# Fitting a minibinder to a Shewanella acetyltransferase-like protein

How do you hold on to a surface that mixes aromatic rings with charged and polar side chains? The rings favor nonpolar cover, but covering their polar neighbors costs energy unless something replaces the water they lose. That is the problem posed by this site on an acetyltransferase-like protein from Shewanella, whose sequence here may be a single domain. All the structures and outcomes below come from computer predictions, and none has been measured.

The target sequence: MLTESSCDLSPHPVLTLRVIQQNEKQTMTQETILHQADQQRFVLSIAGHDAVLEYQRQGDKVDFVRTFVPDPLRGQGVAGRLVRHGLEWAKSQQLAISASCWYVQKFL

The starting binder, 91 residues long: SEEARRELRRLRRKVLRLRRKMRRVLRRARRGEMSVERLARYYARFSAIFSVYADEIMDLPISSEEKDRLMQRTARVYMRLRRLLRRLRAQ

The two are predicted to dock like this:
């Protein structure tokens, strides 16, 4: 029986379950890509190491300028995950995409 | 490590060879010596190779600055080819 989902404690049991699941997901998945829009970058943290995709946005244009993966995270497909995420975001915002970063260019 | 240095030397040679080939194709296309369809076939091949090398270099245990130095000039030629092909297709 799922007490957190529950019809017992909340007038909206589905919402209660969703909040609990997201909290557990956040606690267990520090590997979620975070969009730090104020710093114009996407960050993926794994085991205390940060991989970063940096961009520069001007109006409806965005340029992806740098992809960085620290040594402990190499060989895990992290750069590709970051770039795909950033490009999906840029497309969802209907931005004109360019890539100064050589690595991002392979995805265009 | 020695494995990493050997891989770096191998990749450097591969990247240089790719850049030389792309520069030759770019020159010929700019001179009008190549059909748009032929340029597109070259570009597709170069794109596949560039993608492989980009992933290999990104995974090397070397500084971000060294990775940039390895790829910057080759990436520039690659993008010039891409832009030229797109321009010719738009005509």

The binder's second and third helices face a patch that includes target Trp102, Tyr103, Gln105 and Lys106. Each candidate makes substitutions in the working design, the best binder so far, and is compared with it.

## 1. Phe50Met, Tyr78Phe and Met79Ser

Binder Phe50, in helix 2, rests against target Lys106. In helix 3, Tyr78 grazes target Gln105 and Met79 leans on it.

Predicted binding deteriorates. Met50 makes no lasting contact, while Phe78 and Ser79 only brush Gln105. Lost packing at positions 50 and 79 is a plausible cause, and the substitutions are dropped.

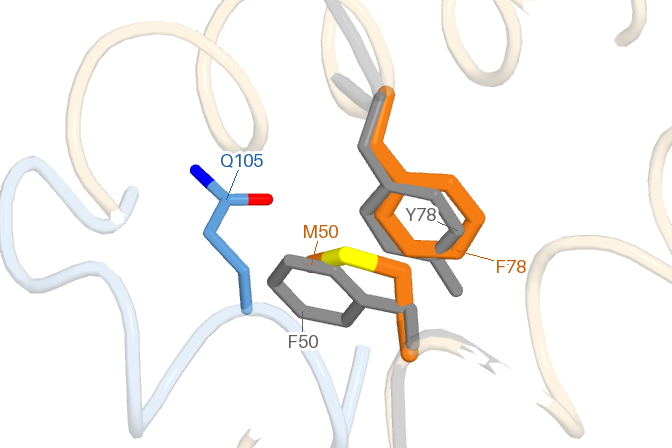
Phe50Met and Tyr78Phe near target Gln105, with the old binder overlaid on the new pose; old side chains are gray, new ones orange and target residues blue. Only one of the repeated predictions is pictured each time, with dashes for its possible hydrogen bonds; the text follows the consensus of the predictions, so the two can differ.

## 2. Gln72Asn

Binder Gln72, in helix 3, has no consistent partner on the target.

The shortened variant is expected to grip far more loosely than the working design, and no reliable bound arrangement emerges. The contacts do not explain this, though asparagine is generally less comfortable in a helix. Gln72 stays.

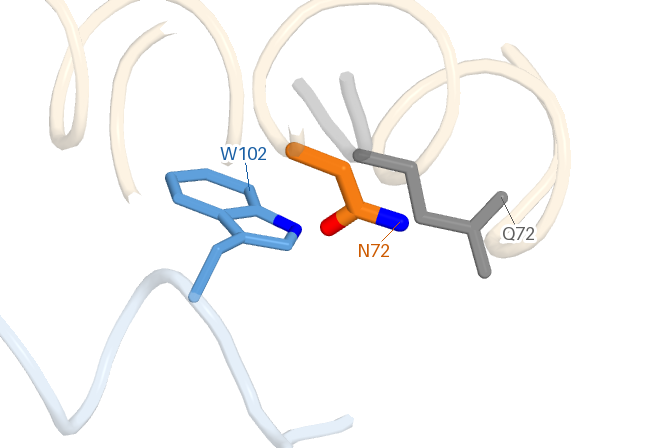
Gln72Asn beside target Trp102.

## 3. Ala54Met, Met58Glu and Asp68Asn

In helix 2, binder Ala54 and Met58 both lie against target Trp102 and Tyr103, and Met58 also reaches target Thr67. Asp68, in helix 3, hydrogen bonds to Trp102.

Predicted affinity falls sharply, and the candidate cannot be placed with confidence. Crowding at 54, a charge buried against the rings at 58 or a weaker hydrogen bond acceptor at 68 could each contribute. None is kept.

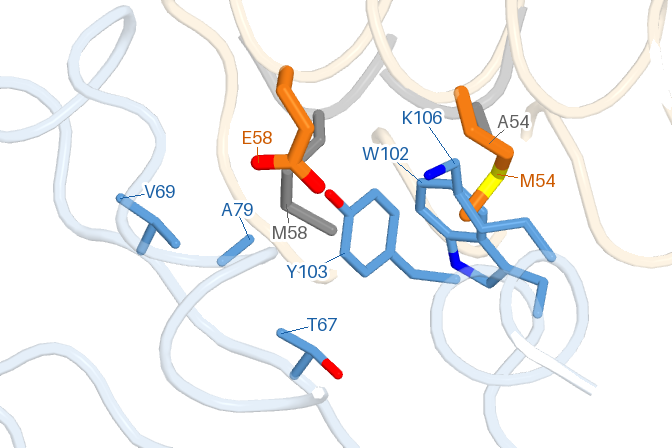
Ala54Met and Met58Glu overlaid on the earlier pose, among target Thr67, Trp102, Tyr103 and Lys106.

## 4. Asp55Ser, Leu60Gln and Met71Leu

Binder Asp55, in helix 2, hydrogen bonds to target Tyr103 and forms a salt bridge with target Lys106. Leu60, in the following loop, skims target Arg74, and Met71 in helix 3 contacts target Trp102.

The modeled complex is strongly destabilized, leaving its geometry uncertain. Serine lacks aspartate's charge and reach, which makes position 55 a suspect, although the other substitutions may share the blame. All are discarded.

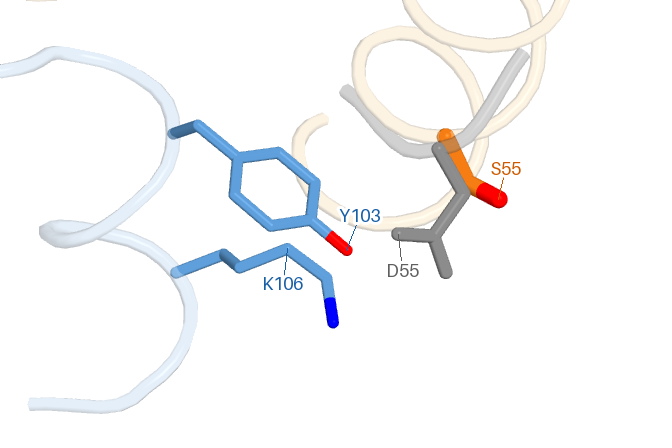
Asp55Ser overlaid on the earlier pose, with target Tyr103 and Lys106.

## 5. Ile57Ala

Binder Ile57, in helix 2, presses against target Trp102.

With alanine there, predicted binding is greatly diminished and no convincing complex forms. This lone substitution shows that the position matters, probably because a methyl group cannot replace isoleucine's nonpolar cover for the indole ring. Ile57 remains.

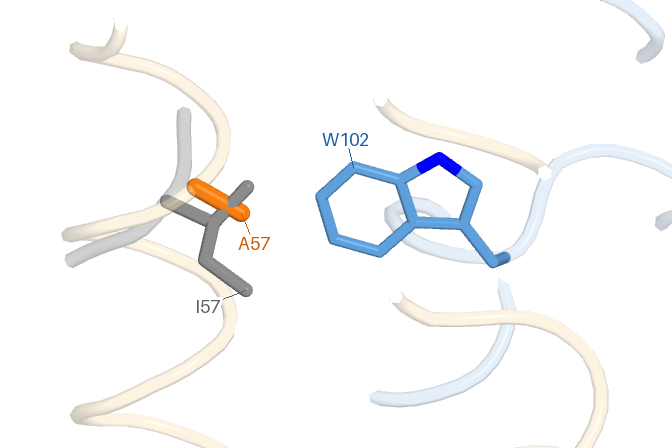
Ile57Ala next to target Trp102.

## 6. Pro61Arg and Ala75Phe

Binder Pro61, in the loop, lightly touches target Arg74. Ala75, in helix 3, sits against target Trp102.

Predicted binding deteriorates badly, with no trustworthy placement. Arginine may be repelled by Arg74, and phenylalanine may be too large for the space beside Trp102. Neither is carried forward.

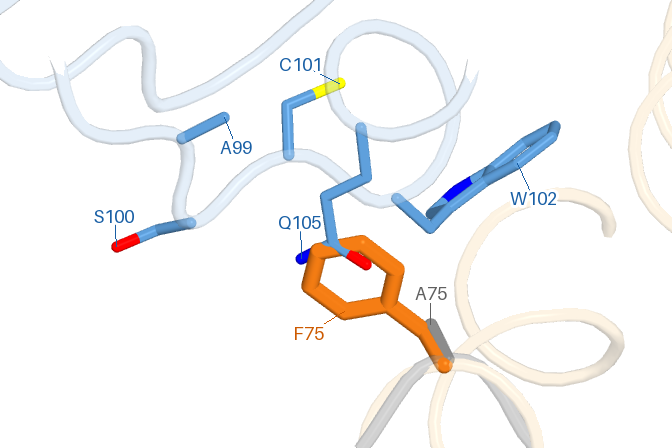
Ala75Phe overlaid on the earlier pose, near target Cys101, Trp102 and Gln105.

## 7. Leu16Arg

Binder Leu16 lies in helix 1 and makes no regular contact with the target.

This binder is expected to hold on more loosely, and its bound position is unclear. No lost interface contact accounts for that, though the new charge might disturb the binder's own fold. Leu16 is retained.

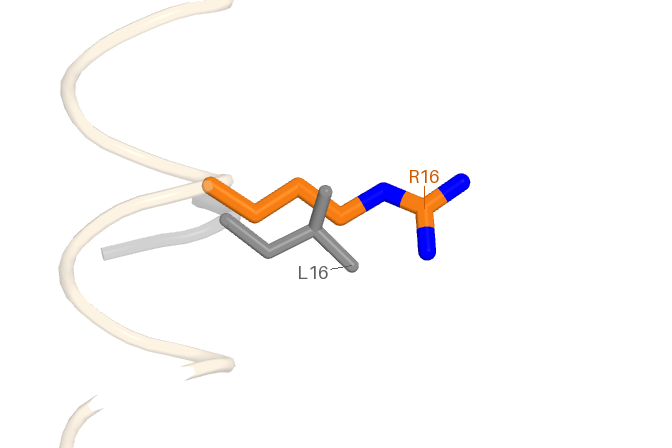
Leu16Arg, with no target residue close enough to draw.

## 8. Tyr43Phe and Phe50Tyr

Both binder positions are in helix 2. Tyr43 has no lasting target contact, while Phe50 rests against target Lys106.

Predicted affinity improves greatly, and this becomes the working design. Phe43 still has no partner. Tyr50 keeps the Lys106 contact and adds hydrogen bonds to target Gln105 and the backbone of target Trp102. A ring tipped with a hydroxyl seems well suited to this partly polar spot, although Tyr43Phe could also help indirectly.

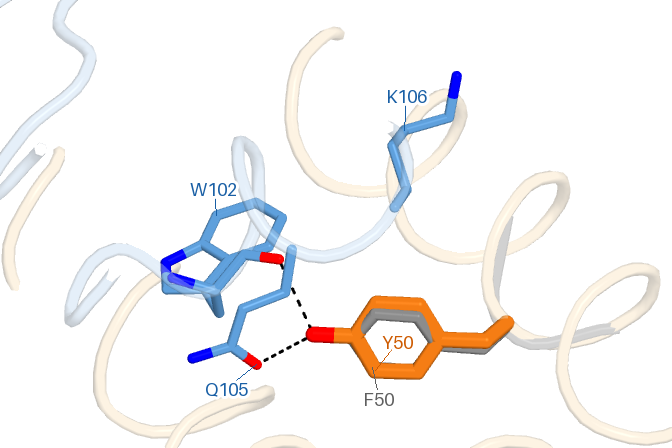
Phe50Tyr with target Trp102, Gln105 and Lys106.

## 9. Ile57Ala and Arg82Val

Binder Ile57 covers part of target Trp102, and Arg82, in helix 3, lies against target Leu108.

The modeled complex is severely destabilized and has no dependable structure. Ile57Ala was very costly alone in candidate 5, so it may be enough to explain this, and we learn little about valine at 82. Both are dropped.

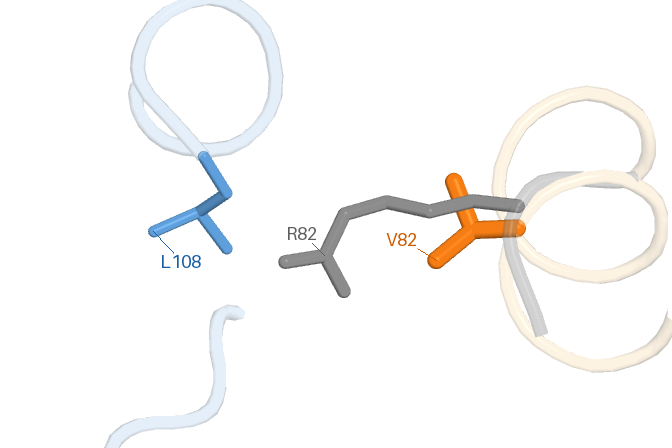
Arg82Val overlaid on the earlier pose, beside target Leu108.

## 10. Asp55Phe, Met71Leu and Met79Gln

Binder Asp55 pairs with target Tyr103 and Lys106, Met71 touches target Trp102, and Met79 meets target Gln105.

Binding appears much weaker in the prediction, which cannot settle on a complex. Phenylalanine can make neither the salt bridge nor the hydrogen bond of Asp55. As in candidate 4, however, Met71Leu comes along, so their effects cannot be separated. The working design stands.

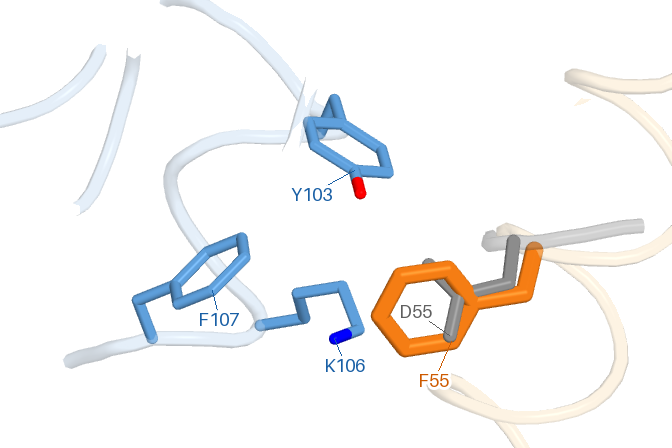
Asp55Phe overlaid on the earlier pose, with target Tyr103, Lys106 and Phe107.

## 11. Pro61Glu

In the working design, the binder's loop residue Pro61 rests against target Arg74.

Predicted binding improves, and Glu61 is carried forward. It forms a salt bridge with Arg74, which plausibly outweighs its closeness to the like-charged target Asp71. Removing proline may also let the loop adjust. Elsewhere, target Gln105 trades its hydrogen bond with binder Tyr50 for one with binder Arg82.

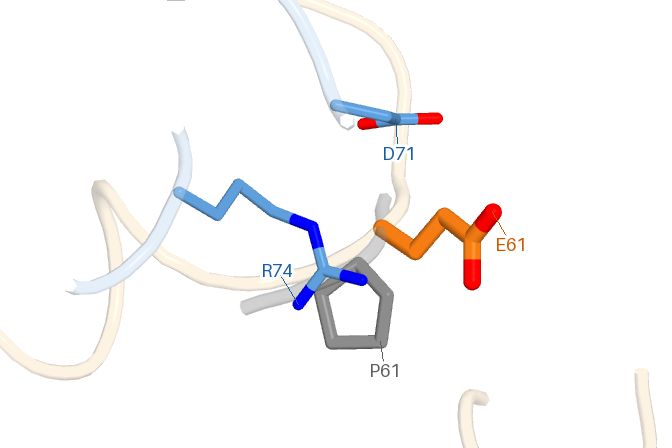
Pro61Glu with target Asp71 and Arg74.

## 12. Ala54Ile, Asp55Ile and Glu61Lys

Binder Ala54 sits against target Trp102 and Tyr103, Asp55 engages target Tyr103 and Lys106, and Glu61 pairs with target Arg74 while lying near target Asp71.

The expected grip is far looser, with no credible bound arrangement. The isoleucines may crowd the rings and leave Lys106 without its acidic partner, while lysine brings a positive charge toward Arg74. All are rejected.

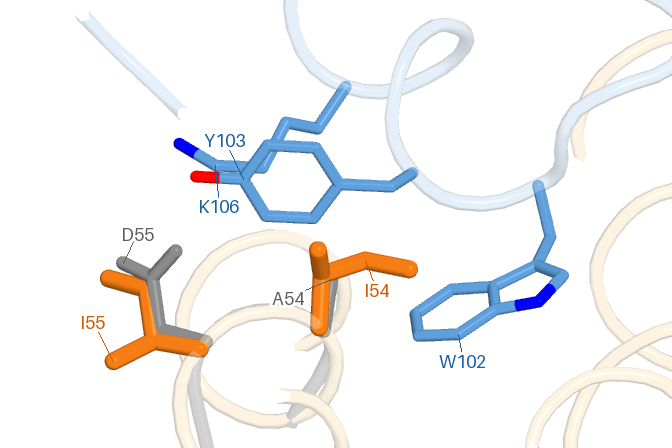
Asp55Ile and Ala54Ile overlaid on the earlier pose, with target Trp102, Tyr103 and Lys106.

## 13. Asp55Asn and Arg86Glu

Binder Asp55 bonds with target Tyr103 and Lys106, while Arg86, in helix 3, just reaches target Leu108.

Predicted affinity drops steeply, and the binder's placement is unresolved. Asparagine keeps aspartate's shape but not its charge, which suggests that the salt bridge matters. The charge reversal at 86 could also be responsible. Neither is kept.

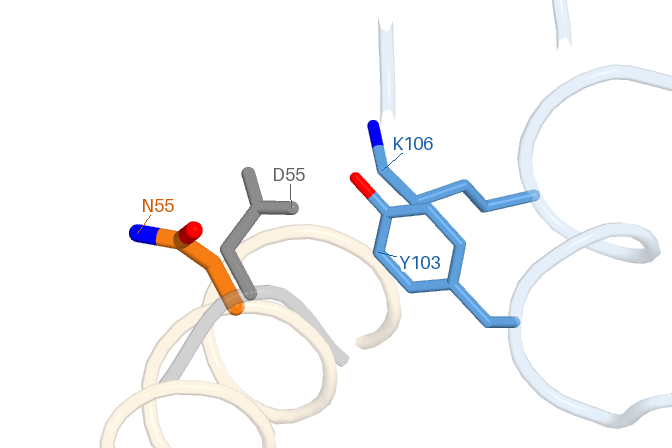
Asp55Asn overlaid on the earlier pose, with target Tyr103 and Lys106.

## 14. Arg19Gln, Lys67Gln and Ala75Ser

Binder Arg19, in helix 1, has no regular target partner. In helix 3, Lys67 grazes target Trp102 and Ala75 sits against it.

The modeled complex is stabilized, giving a new working design. Gln19 still has no partner, Gln67 brushes target Arg74 and Trp102, and Ser75 is small enough to keep the Trp102 contact. In the binder's loop, Glu61 loses its salt bridge to Arg74 and its close approach to target Asp71, while the backbones of Leu60 and Ile62 now hydrogen bond to Arg74. Removing the positive charge at 67 may help Arg74 settle there, but no single substitution can be credited.

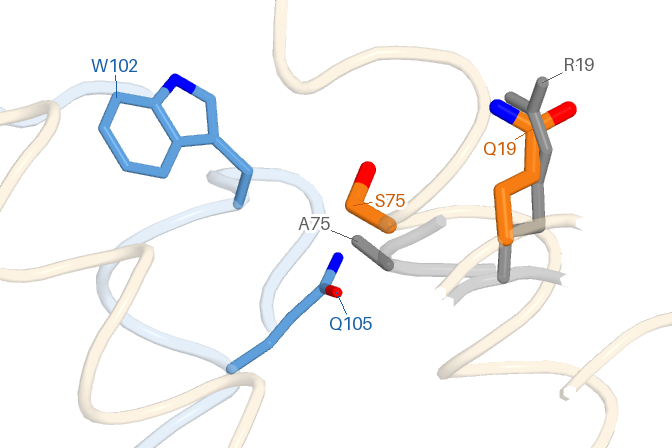
Ala75Ser and Arg19Gln, with target Trp102 and Gln105.

## 15. Ala54Lys, Asp59Ser and Arg82Asn

Binder Ala54 lies against target Trp102 and Tyr103. Asp59, in helix 2, hydrogen bonds to the backbone of target Gly75, and Arg82 contacts target Leu108.

Predicted binding is greatly diminished, with no well-defined complex. Lysine is the latest large residue at 54 to accompany a steep loss, suggesting a tight space. The shorter side chains at 59 and 82 may also miss their partners. All are set aside.

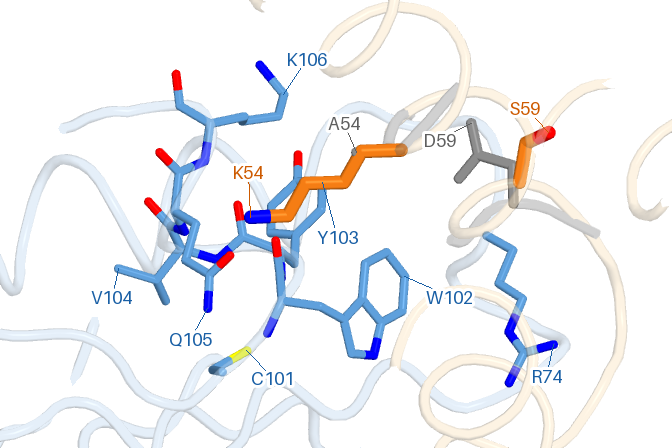
Ala54Lys and Asp59Ser overlaid on the earlier pose, near target Arg74, Trp102, Tyr103 and Lys106.

## 16. Tyr50Ser, Leu60Val and Arg82Gln

Binder Tyr50 hydrogen bonds to the backbone of target Trp102 and lies along target Gln105 and Lys106. Leu60's backbone bonds to target Arg74, and Arg82 meets target Leu108.

Predicted binding deteriorates sharply, and the bound geometry is doubtful. Serine keeps a hydroxyl but lacks the ring that positions it and supplies packing. Valine may also reshape the loop, and glutamine may fall short of Leu108. The substitutions are dropped.

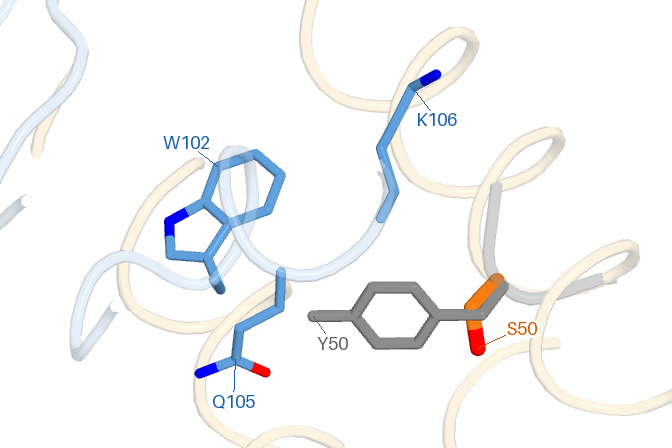
Tyr50Ser overlaid on the earlier pose, with target Trp102, Gln105 and Lys106.

## What this target wants

The best design is candidate 14, which carries Arg19Gln, Tyr43Phe, Phe50Tyr, Pro61Glu, Lys67Gln and Ala75Ser. It is predicted to bind far better than the starting binder, through a confidently modeled interface.

The final sequence: SEEARRELRRLRRKVLRLQRKMRRVLRRARRGEMSVERLARYFARFSAIYSVYADEIMDLEISSEEQDRLMQRTSRVYMRLRRLLRRLRAQ

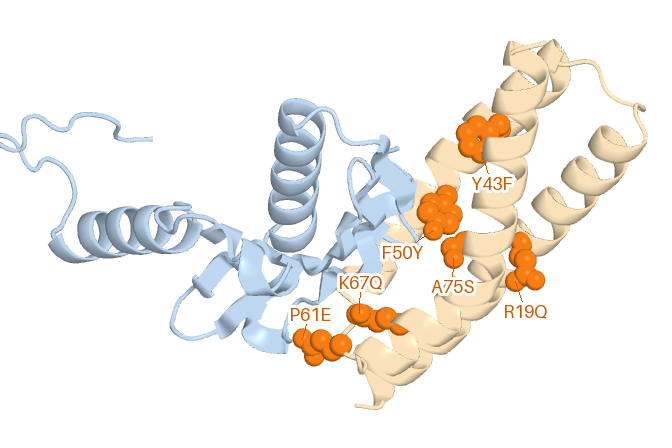
The final complex, with the target pale blue, the binder pale orange and side chains that differ from the start as orange spheres.

The predictions favor a close-fitting cradle for target Trp102. Binder Ile57, Met58 and Met71 supply nonpolar cover, Asp68 offers a hydrogen bond, and positions 54 and 75 stay small. Of these, only Ile57 is tested alone.

Around that center, they favor tyrosine at binder position 50, reaching the Trp102 backbone, and aspartate at 55, pairing with target Tyr103 and Lys106. Binder Ser51 also bonds to Lys106, and Asp59 to the backbone of target Gly75. Long side chains at binder positions 78, 79 and 82 cover target Gln105 and Leu108. Target Arg74 appears to want oxygen partners from the binder's loop, whether from glutamate or the backbone.

The predictions argue against shrinking Ile57 and, less directly, against bulk at 54 or 75, a neutral residue at 55 and a positive charge at 61. Positions without target contacts also need care, since Gln72Asn and Leu16Arg each weaken predicted binding on their own.